# A minibinder for a Streptomyces acyl carrier protein

Our target was an acyl carrier protein from Streptomyces, a member of the family that ferries intermediates during fatty acid and polyketide synthesis. The site was a mostly helical surface, with hydrophobic side chains bordered by charged ones. All structures and binding outcomes here came from computation, and none was measured.

Target sequence: MTSHSDTRETLSRLWLNVLDGSAKEQVEDHERFFQCGGNSIGAIRLYMETEERLAVMIDSAEFLGTLAEGDFGDLVKLTNAAADAAASA

Starting binder, 93 residues: SRWREKLAGMSLEEIAEYAEEAISEAESPIEAVVVLFDVLRVVRGGKLSFDEMMEELKEKFGFDPEKLEENGGPFEAYYRIRKVLRAILERSQ

Backbone model:
């Protein structure tokens, strides 16, 4: 079972790890993955590690699309929805 | 997408069929590469990290996802991805 605060903390850690941002302690909601130096392989890593660590299933096109078109806050919302669905199953 | 749920309990032949379909439905070569990672993770029992999967693709299958479109357009990328898929499945028998 995954809380929304646990989701945000986990996503923030994975995001920073992919972007080699170890000096920063958390991600702000307005940050955009590719503007922060992300690339396609990093996006796949983030996707797969998010599913693994949070034990959720997220449509890959939706996750990758959110990285391309949205910000960290949008990604947290998408992932929380997946975590809520997994908890209700 | 959600094809992972269907892979649990499937034979290698069934995985191959589903993965080929998923690659054909991919909207980009990167989405097709996700299929390779999902198949590799399943055939290795879910025990590989992302870095270990990257290393295996490079070292065992001669495929570097970071260089996906360096040597051709999208058609060449899909061709290479399908070849790697088949190689992964052949080595898993």
């Amino acid at each position: 079972m995954t809380s929304h605060s646990d989701t945000r903390e986990t996503l923030s850690r994975l995001w920073l790890n992919v972007l080699d941002g170890s000096a920063k302690e958390q991600v702000e909601d307005h940050e955009r993955f590719f503007q922060c130096g992300g690339n396609s392989i990093g996006a796949i890593r983030l996707y797969m590690e998010t599913e693994e660590r949070l034990a959720v299933m997220i449509d890959s096109a939706e996750f990758l699309g959110t990285l391309a078109e949205g910000d960290f806050g949008d990604l947290v919302k998408l992932t929380n929805a997946a975590a809520d669905a997994a908890a209700s199953a | 997408s959600r094809w992972r749920e269907k892979l649990a309990g499937m034979s290698l032949e069934e995985i191959a069929e589903y993965a080929e379909e998923a690659i054909s439905e991919a909207e980009s070569p990167i989405e097709a590469v996700v299929v390779l990672f999902d198949v590799l993770r399943v055939v290795r029992g879910g025990k590989l990290s992302f870095d270990e999967m990257m290393e295996e693709l490079k070292e065992k299958f001669g495929f570097d996802p970071e260089k996906l479109e360096e040597n051709g357009g999208p058609f060449e990328a899909y061709y290479r991805i399908r070849k790697v898929l088949r190689a992964i499945l052949e080595r898993s028998q």

In the starting model, binder residues Ile30, Val33, Val34 and Phe37, all on helix 2, gathered around the target's Ile44. From helix 3, the binder's Phe50 lay against the target's Ile41, Ile44, Arg45 and Met48, while its Asp51 formed a salt bridge with Arg45.

Mutations always refer to the binder. Each design was built on, and compared with, the best sequence so far, which I'll call the parent sequence.

## The surface around the target's Ile44

We began with V34I and E69D, and the predicted interaction with the target benefited. The binder's Val34 had touched only the target's Ile44, whereas isoleucine also reached Tyr47, Ser60 and Leu64. Loop position 69 made no steady contact before or after. The likely explanation was that one extra carbon extended the packing while keeping the branched shape, although the two mutations were not separated. This design became the parent sequence.

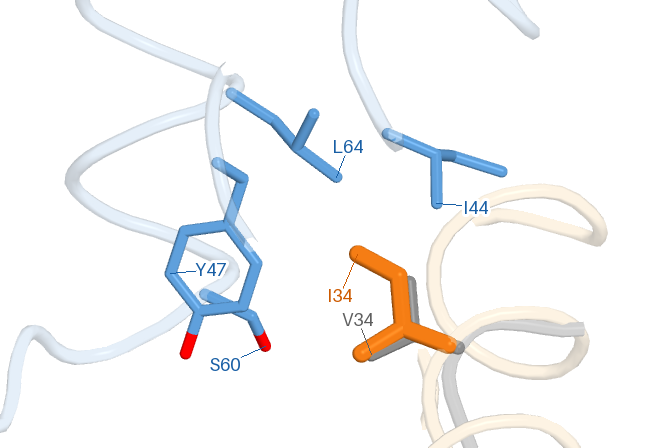
V34I beside the target's Ile44, Tyr47, Ser60 and Leu64, with the old side chain gray, the new one orange and target residues blue. Here and below, any dashes link polar atoms that lie close in one sampled model; the text goes by what most predictions agree on, which may be fewer bonds.

In our computational screen, the combination of E5K, I30F, V33I and F50E was predicted to weaken binding severely. The original residues had all touched the target: position 5 at Met57, positions 30 and 33 around Ile44, and position 50 across its four neighbors. The variant could not be docked with confidence, so there were no new contacts to read. A charge in place of the Phe50 ring was a plausible culprit, but only one of four. We kept the parent sequence.

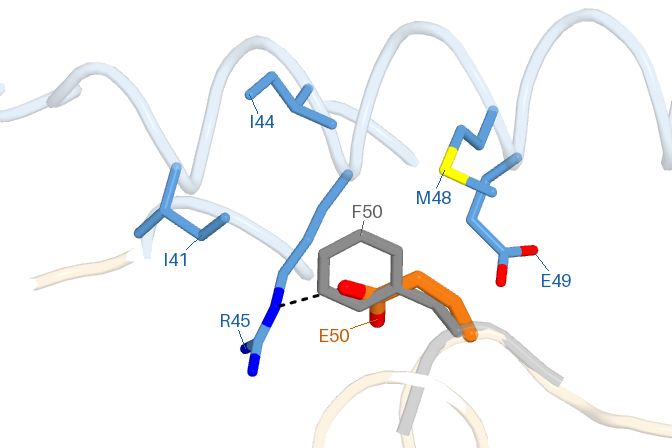
F50E with the target's Ile41, Ile44, Arg45 and Met48.

Next we modeled F50W with P65L, which appeared to impair binding. Tryptophan kept the target's Ile41, Ile44 and Arg45 but lost Met48, while the binder's Leu65 settled against Ile41, which proline had only grazed. Elsewhere, the binder's Asp51 lost its salt bridge, its Phe37 left Ile44, and its Arg4 lost a hydrogen bond to the target's Tyr47. Perhaps the larger ring unsettled the neighboring contacts. Neither mutation was retained.

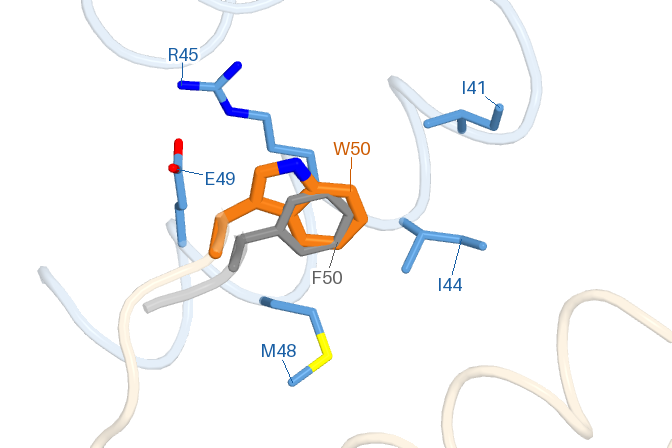
F50W with the target's Ile41, Ile44, Arg45 and Met48.

The modeled interaction between the target and the E27R, F37Y variant suffered. Binder position 27 gave up a faint contact with the target's Ala61. Tyr37 lay against the target's Ile44 and Met48 just as phenylalanine had, though the binder's Met53 lost its packing on Met48. A hydroxyl may have been unwelcome among these greasy side chains, but the contacts explained little. The parent sequence stayed.

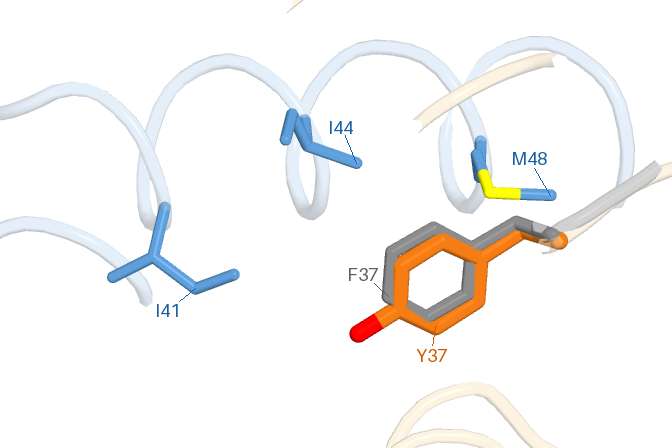
F37Y near the target's Ile41, Ile44 and Met48.

The pair I30A and E31A was predicted to weaken binding. Ala30 still touched the target's Ile44 but no longer reached Ser40. Ala31 lost glutamate's packing on the target's Ala61 and merely brushed Leu64. The binder's Met54 gained contact with the target's Ile41, evidently without compensating. With two neighbors shortened at once, we could not assign the loss to either, and we dropped both.

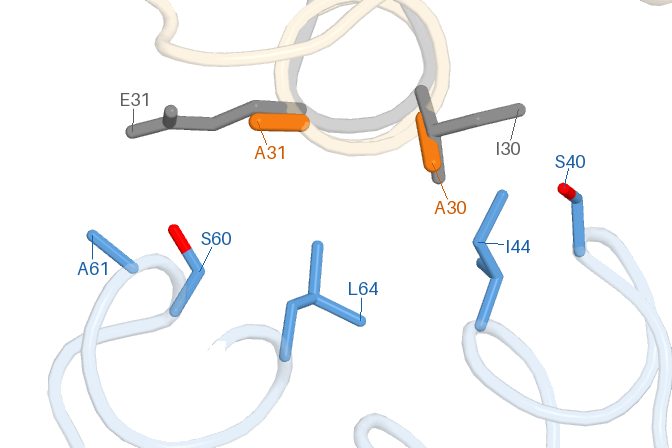
I30A and E31A opposite the target's Ser40, Ile44, Ser60, Ala61 and Leu64.

## The rim and the patch around the target's Met48

When we modeled S1Q with R41F, binding appeared to be impaired. The binder's first residue traded faint contacts with the target's Ile58 and Asp59 for one with Met57. Its Arg41 had skimmed the target's Met48 and Glu52, and phenylalanine found no steady partner. The binder's Arg4 also lost its links to the target's Tyr47 and Glu51, and its Met53 left Met48. Losing polar contacts along an acidic rim may have been the cost. We set this design aside.

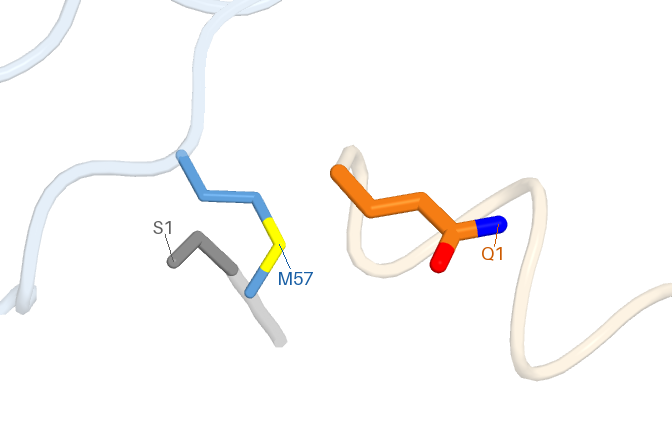
S1Q near the target's Met57, with the old binder laid onto the new pose.

With F37Y and E66M, the computed interaction suffered. This time Tyr37 held the target's Met48 but lost Ile44, and Met66 rested on the target's Ile41 as glutamate had. A new hydrogen bond from the binder's Glu31 to the target's Ser60 did not rescue the design. Tyrosine at 37 had now appeared in two weaker predictions, which raised our suspicion of its hydroxyl. The parent sequence was unchanged.

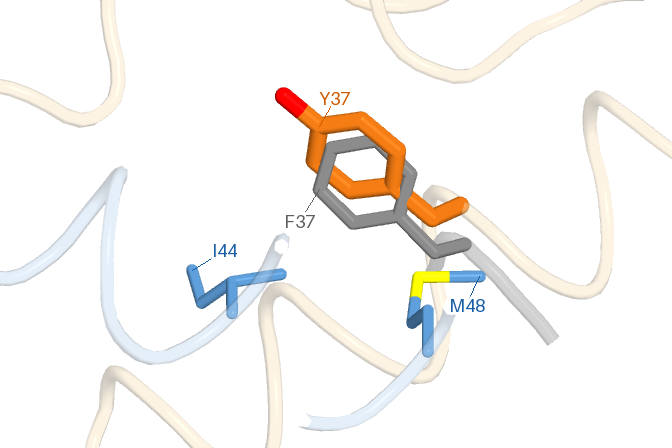
F37Y beside the target's Ile44 and Met48.

Our screen predicted that F50K with E66Q would weaken binding drastically. Both original binder residues had packed against the target's Ile41, and Phe50 had covered Ile44, Arg45 and Met48 as well. No reliable arrangement of the complex emerged. Charges of both signs at position 50 had now accompanied that result, suggesting that the patch needed a nonpolar cover. We discarded both mutations.

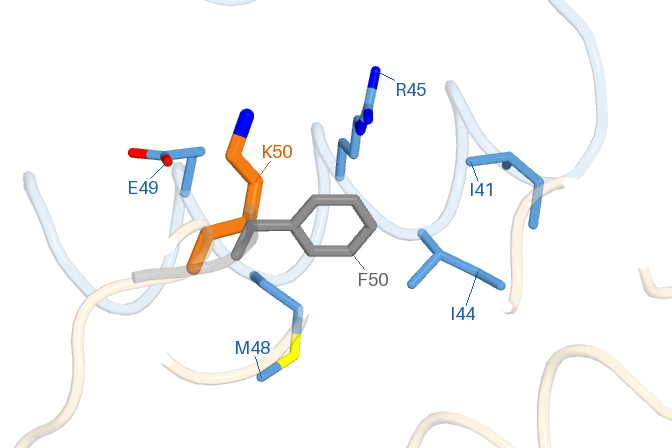
F50K with the target's Ile41, Ile44, Arg45 and Met48.

We then modeled I30M with D38K, which appeared to enhance binding. Met30 kept the target's Ser40 and Ile44 and added Leu64. The binder's Asp38 had hardly reached the target's Met48, but lysine packed along Tyr47 and Met48, hydrogen-bonded to Tyr47 and formed a salt bridge with Glu51. The binder's Met54 gained the target's Ile41, while its Met53 lost Met48.

Notice how lysine suited this boundary: its carbon chain could lie on hydrophobic residues while its charged tip met an acid. That seemed the likelier source of the gain, though Met30 may have contributed. This design became the parent sequence.

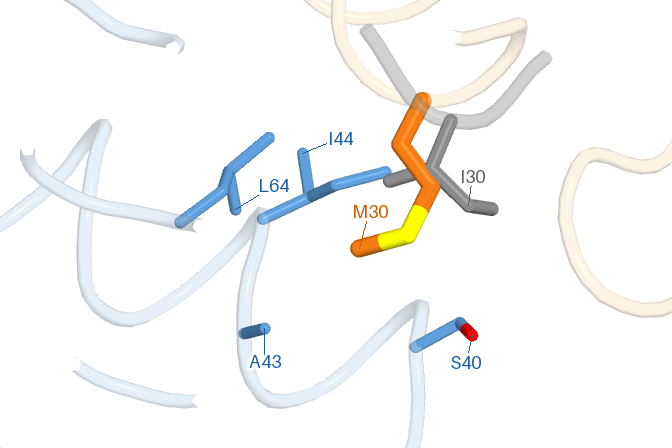
I30M beside the target's Ser40, Ala43, Ile44 and Leu64.

## The target's Ser60 and Ala61, and the binder's N-terminus

The predicted interaction between the target and the R2T, E31M, F37Y, M53R variant suffered badly. The binder's Glu31 had packed against the target's Ser60 and Ala61 and hydrogen-bonded to the Ala61 backbone, whereas methionine kept only the Ala61 packing. Tyr37 again lost the target's Ile44. There were additions too: the binder's Thr2 touched the target's Ala55, its Arg53 formed a salt bridge with the target's Glu52, and its Arg41 packed on that same acid. These apparently could not offset the losses along helix 2, and nothing was carried forward.

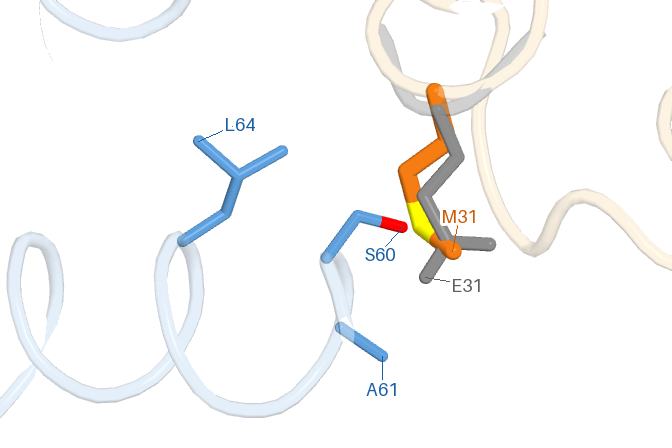
E31M facing the target's Ser60, Ala61 and Leu64.

E31Q with V33L was predicted to leave binding about the same. Leu33 touched the target's Ile44 as valine had. Gln31 kept the target's Ala61 but lost Ser60 and the backbone hydrogen bond. That bond therefore seemed dispensable, at least with a polar side chain of similar size in place. We stayed with the parent sequence.

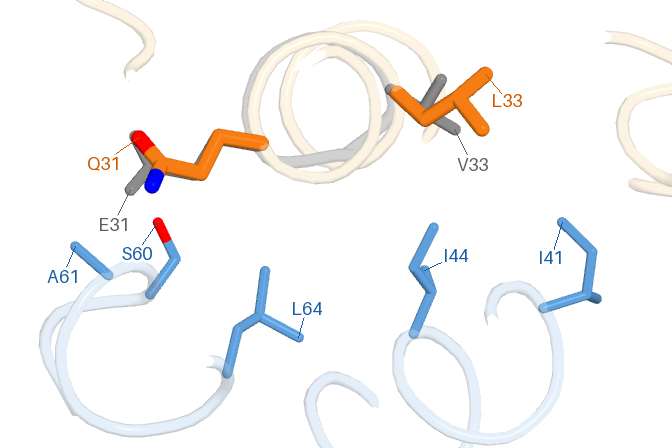
E31Q and V33L with the target's Ile41, Ile44, Ser60, Ala61 and Leu64.

Modeling R2E with R4K appeared to leave binding essentially unaffected. Binder position 2 moved from a glancing contact with the target's Ala86 to packing on Met57. Lys4 lost the salt bridge that arginine had made with the target's Glu52. Exposed salt bridges compete with water and often contribute little, which may have applied here. Neither mutation was adopted.

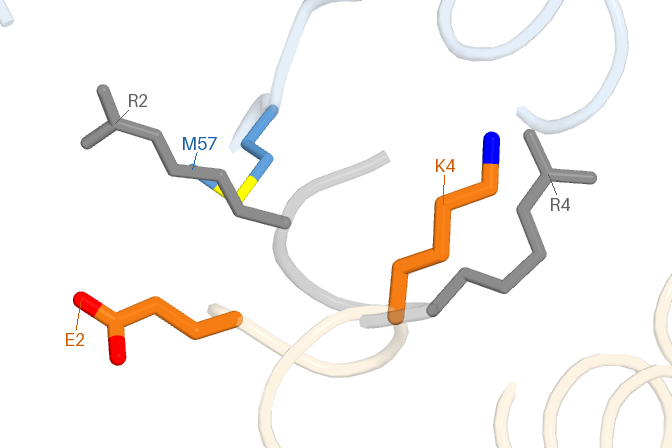
R2E and R4K near the target's Met57, with the old binder laid onto the new pose.

For the E31A, F50Y variant, the modeled interaction suffered heavily. Ala31 surrendered the target's Ser60 and Ala61 and only grazed Leu64. Tyr50 kept the target's Ile44, Arg45 and Met48 and added Glu49, but lost Ile41, as did the binder's Met54. Even a single hydroxyl may have drawn the ring toward the polar edge, although E31A could have shared the blame. We kept the parent sequence.

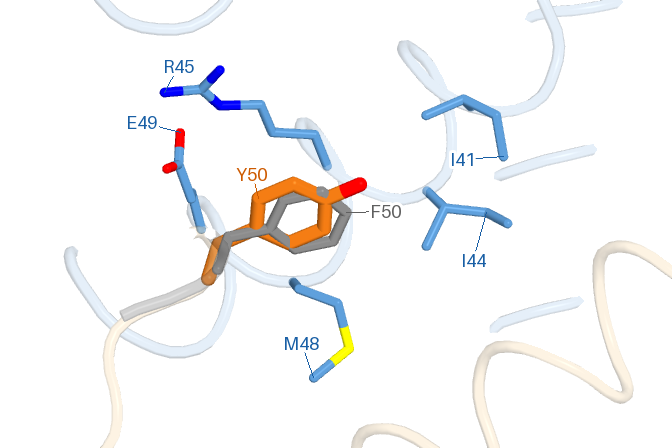
F50Y among the target's Ile41, Ile44, Arg45, Met48 and Glu49.

In our screen, R4E, E31L, I34V and D51E together were predicted to weaken binding. The binder's Glu4 lost the salt bridge to the target's Glu52, touched Met57 and sat close to the target's Glu51, a like charge. Leu31 packed against the target's Ser60, Ala61 and Leu64 but offered no hydrogen bond. Val34 kept the target's Ile44 and Tyr47 and added Ser60, and binder position 51 preserved its salt bridge to Arg45. Since packing was hardly reduced, charge repulsion or the loss of polarity at 31 seemed likelier causes. All four were dropped.

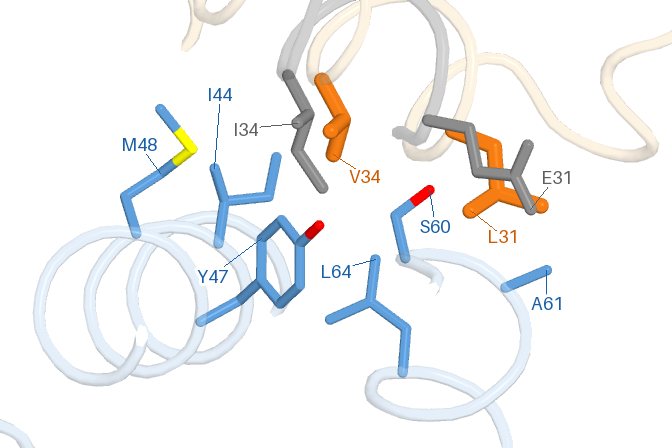
I34V and E31L with the target's Ile44, Tyr47, Ser60, Ala61 and Leu64.

We modeled R4T with E27M, and binding appeared largely unaffected. Thr4 made no steady contact, and Met27 brushed the target's Ala61 as lightly as glutamate had. Once more the salt bridge to the target's Glu52 vanished at little apparent cost. The parent sequence remained.

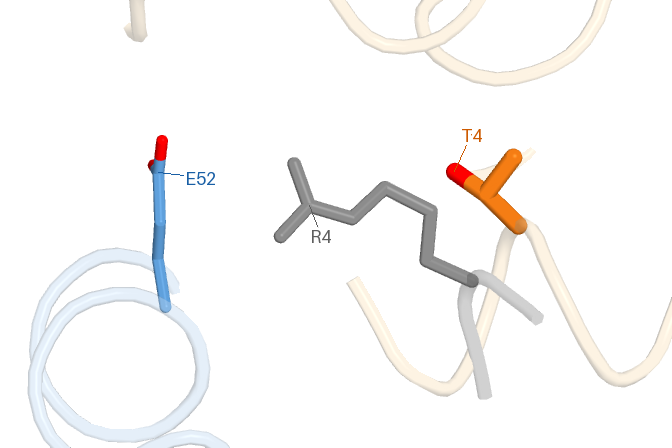
R4T near the target's Glu52.

## Helix 2 against the target's Ile44 and Met48

The computed interaction between the target and the W3K, M30A, F37L, L89M variant benefited. Lys3 gave up tryptophan's contact with the target's Met57. Ala30 kept the target's Ile44 but lost Ser40 and Leu64, and Leu37 kept Met48 but lost Ile44. Binder position 89 made no steady contact either way, and the binder's Glu31 lost its hydrogen bond to the target's Ala61 backbone.

These losses did not explain the gain, though smaller side chains may have let helix 2 sit more comfortably. Alanine at 30 was evidently acceptable here, which pointed toward E31A in the earlier double-alanine design. All four mutations were carried forward.

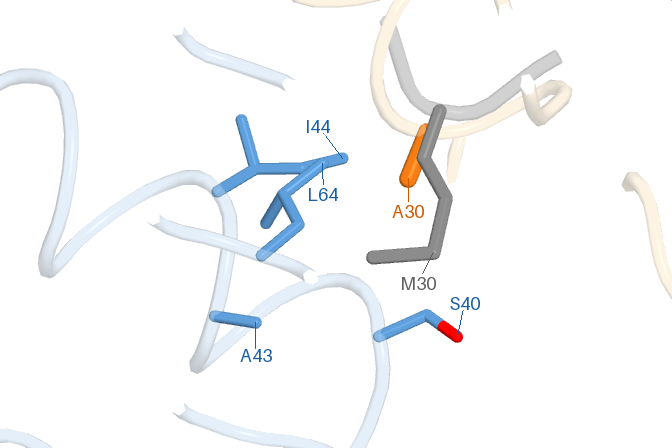
M30A beside the target's Ser40, Ala43, Ile44 and Leu64.

## The complex as a whole

That last design was the best overall. It carried W3K, I30A, V34I, F37L, D38K, E69D and L89M relative to the start, and it was predicted to bind far better, with a confidently modeled interface.

Final sequence: SRKREKLAGMSLEEIAEYAEEAISEAESPAEAVIVLLKVLRVVRGGKLSFDEMMEELKEKFGFDPEKLDENGGPFEAYYRIRKVLRAIMERSQ

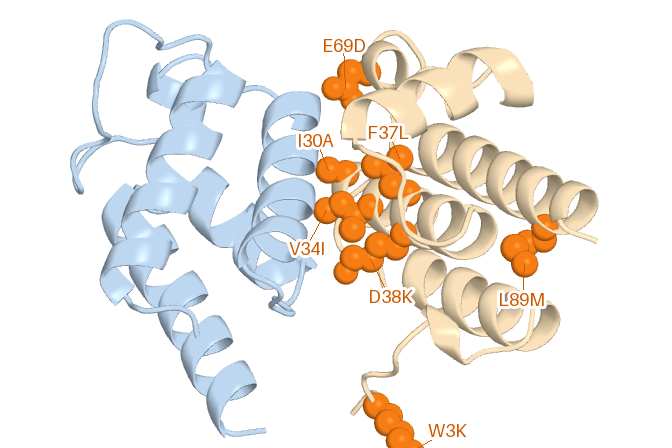
The whole final complex, with the target pale blue, the binder pale orange and side chains that differ from the start as orange spheres.

So what did this target want? Mutations always came in groups, so the lessons for single positions are inferences. The predictions favored nonpolar cover for the target's Ile41, Ile44 and Met48. On the binder, that meant phenylalanine at 50, isoleucine at 34, valine or leucine at 33, leucine or phenylalanine at 37, and methionine at 54. Alanine sufficed at 30, and the side chain of Glu66 added packing against Ile41.

Around that core, the predictions favored matched polar partners: binder Lys38 for the target's Tyr47 and Glu51, binder Asp51 for the target's Arg45, and glutamate or glutamine at 31 near the target's Ser60 and Ala61. The binder's N-terminus tolerated several changes.

They argued against replacing Phe50 with a charged residue or a larger ring, against tyrosine at 37, and against alanine or hydrophobic residues at 31. More tentatively, they disfavored an acid at binder position 4, close to the target's Glu51.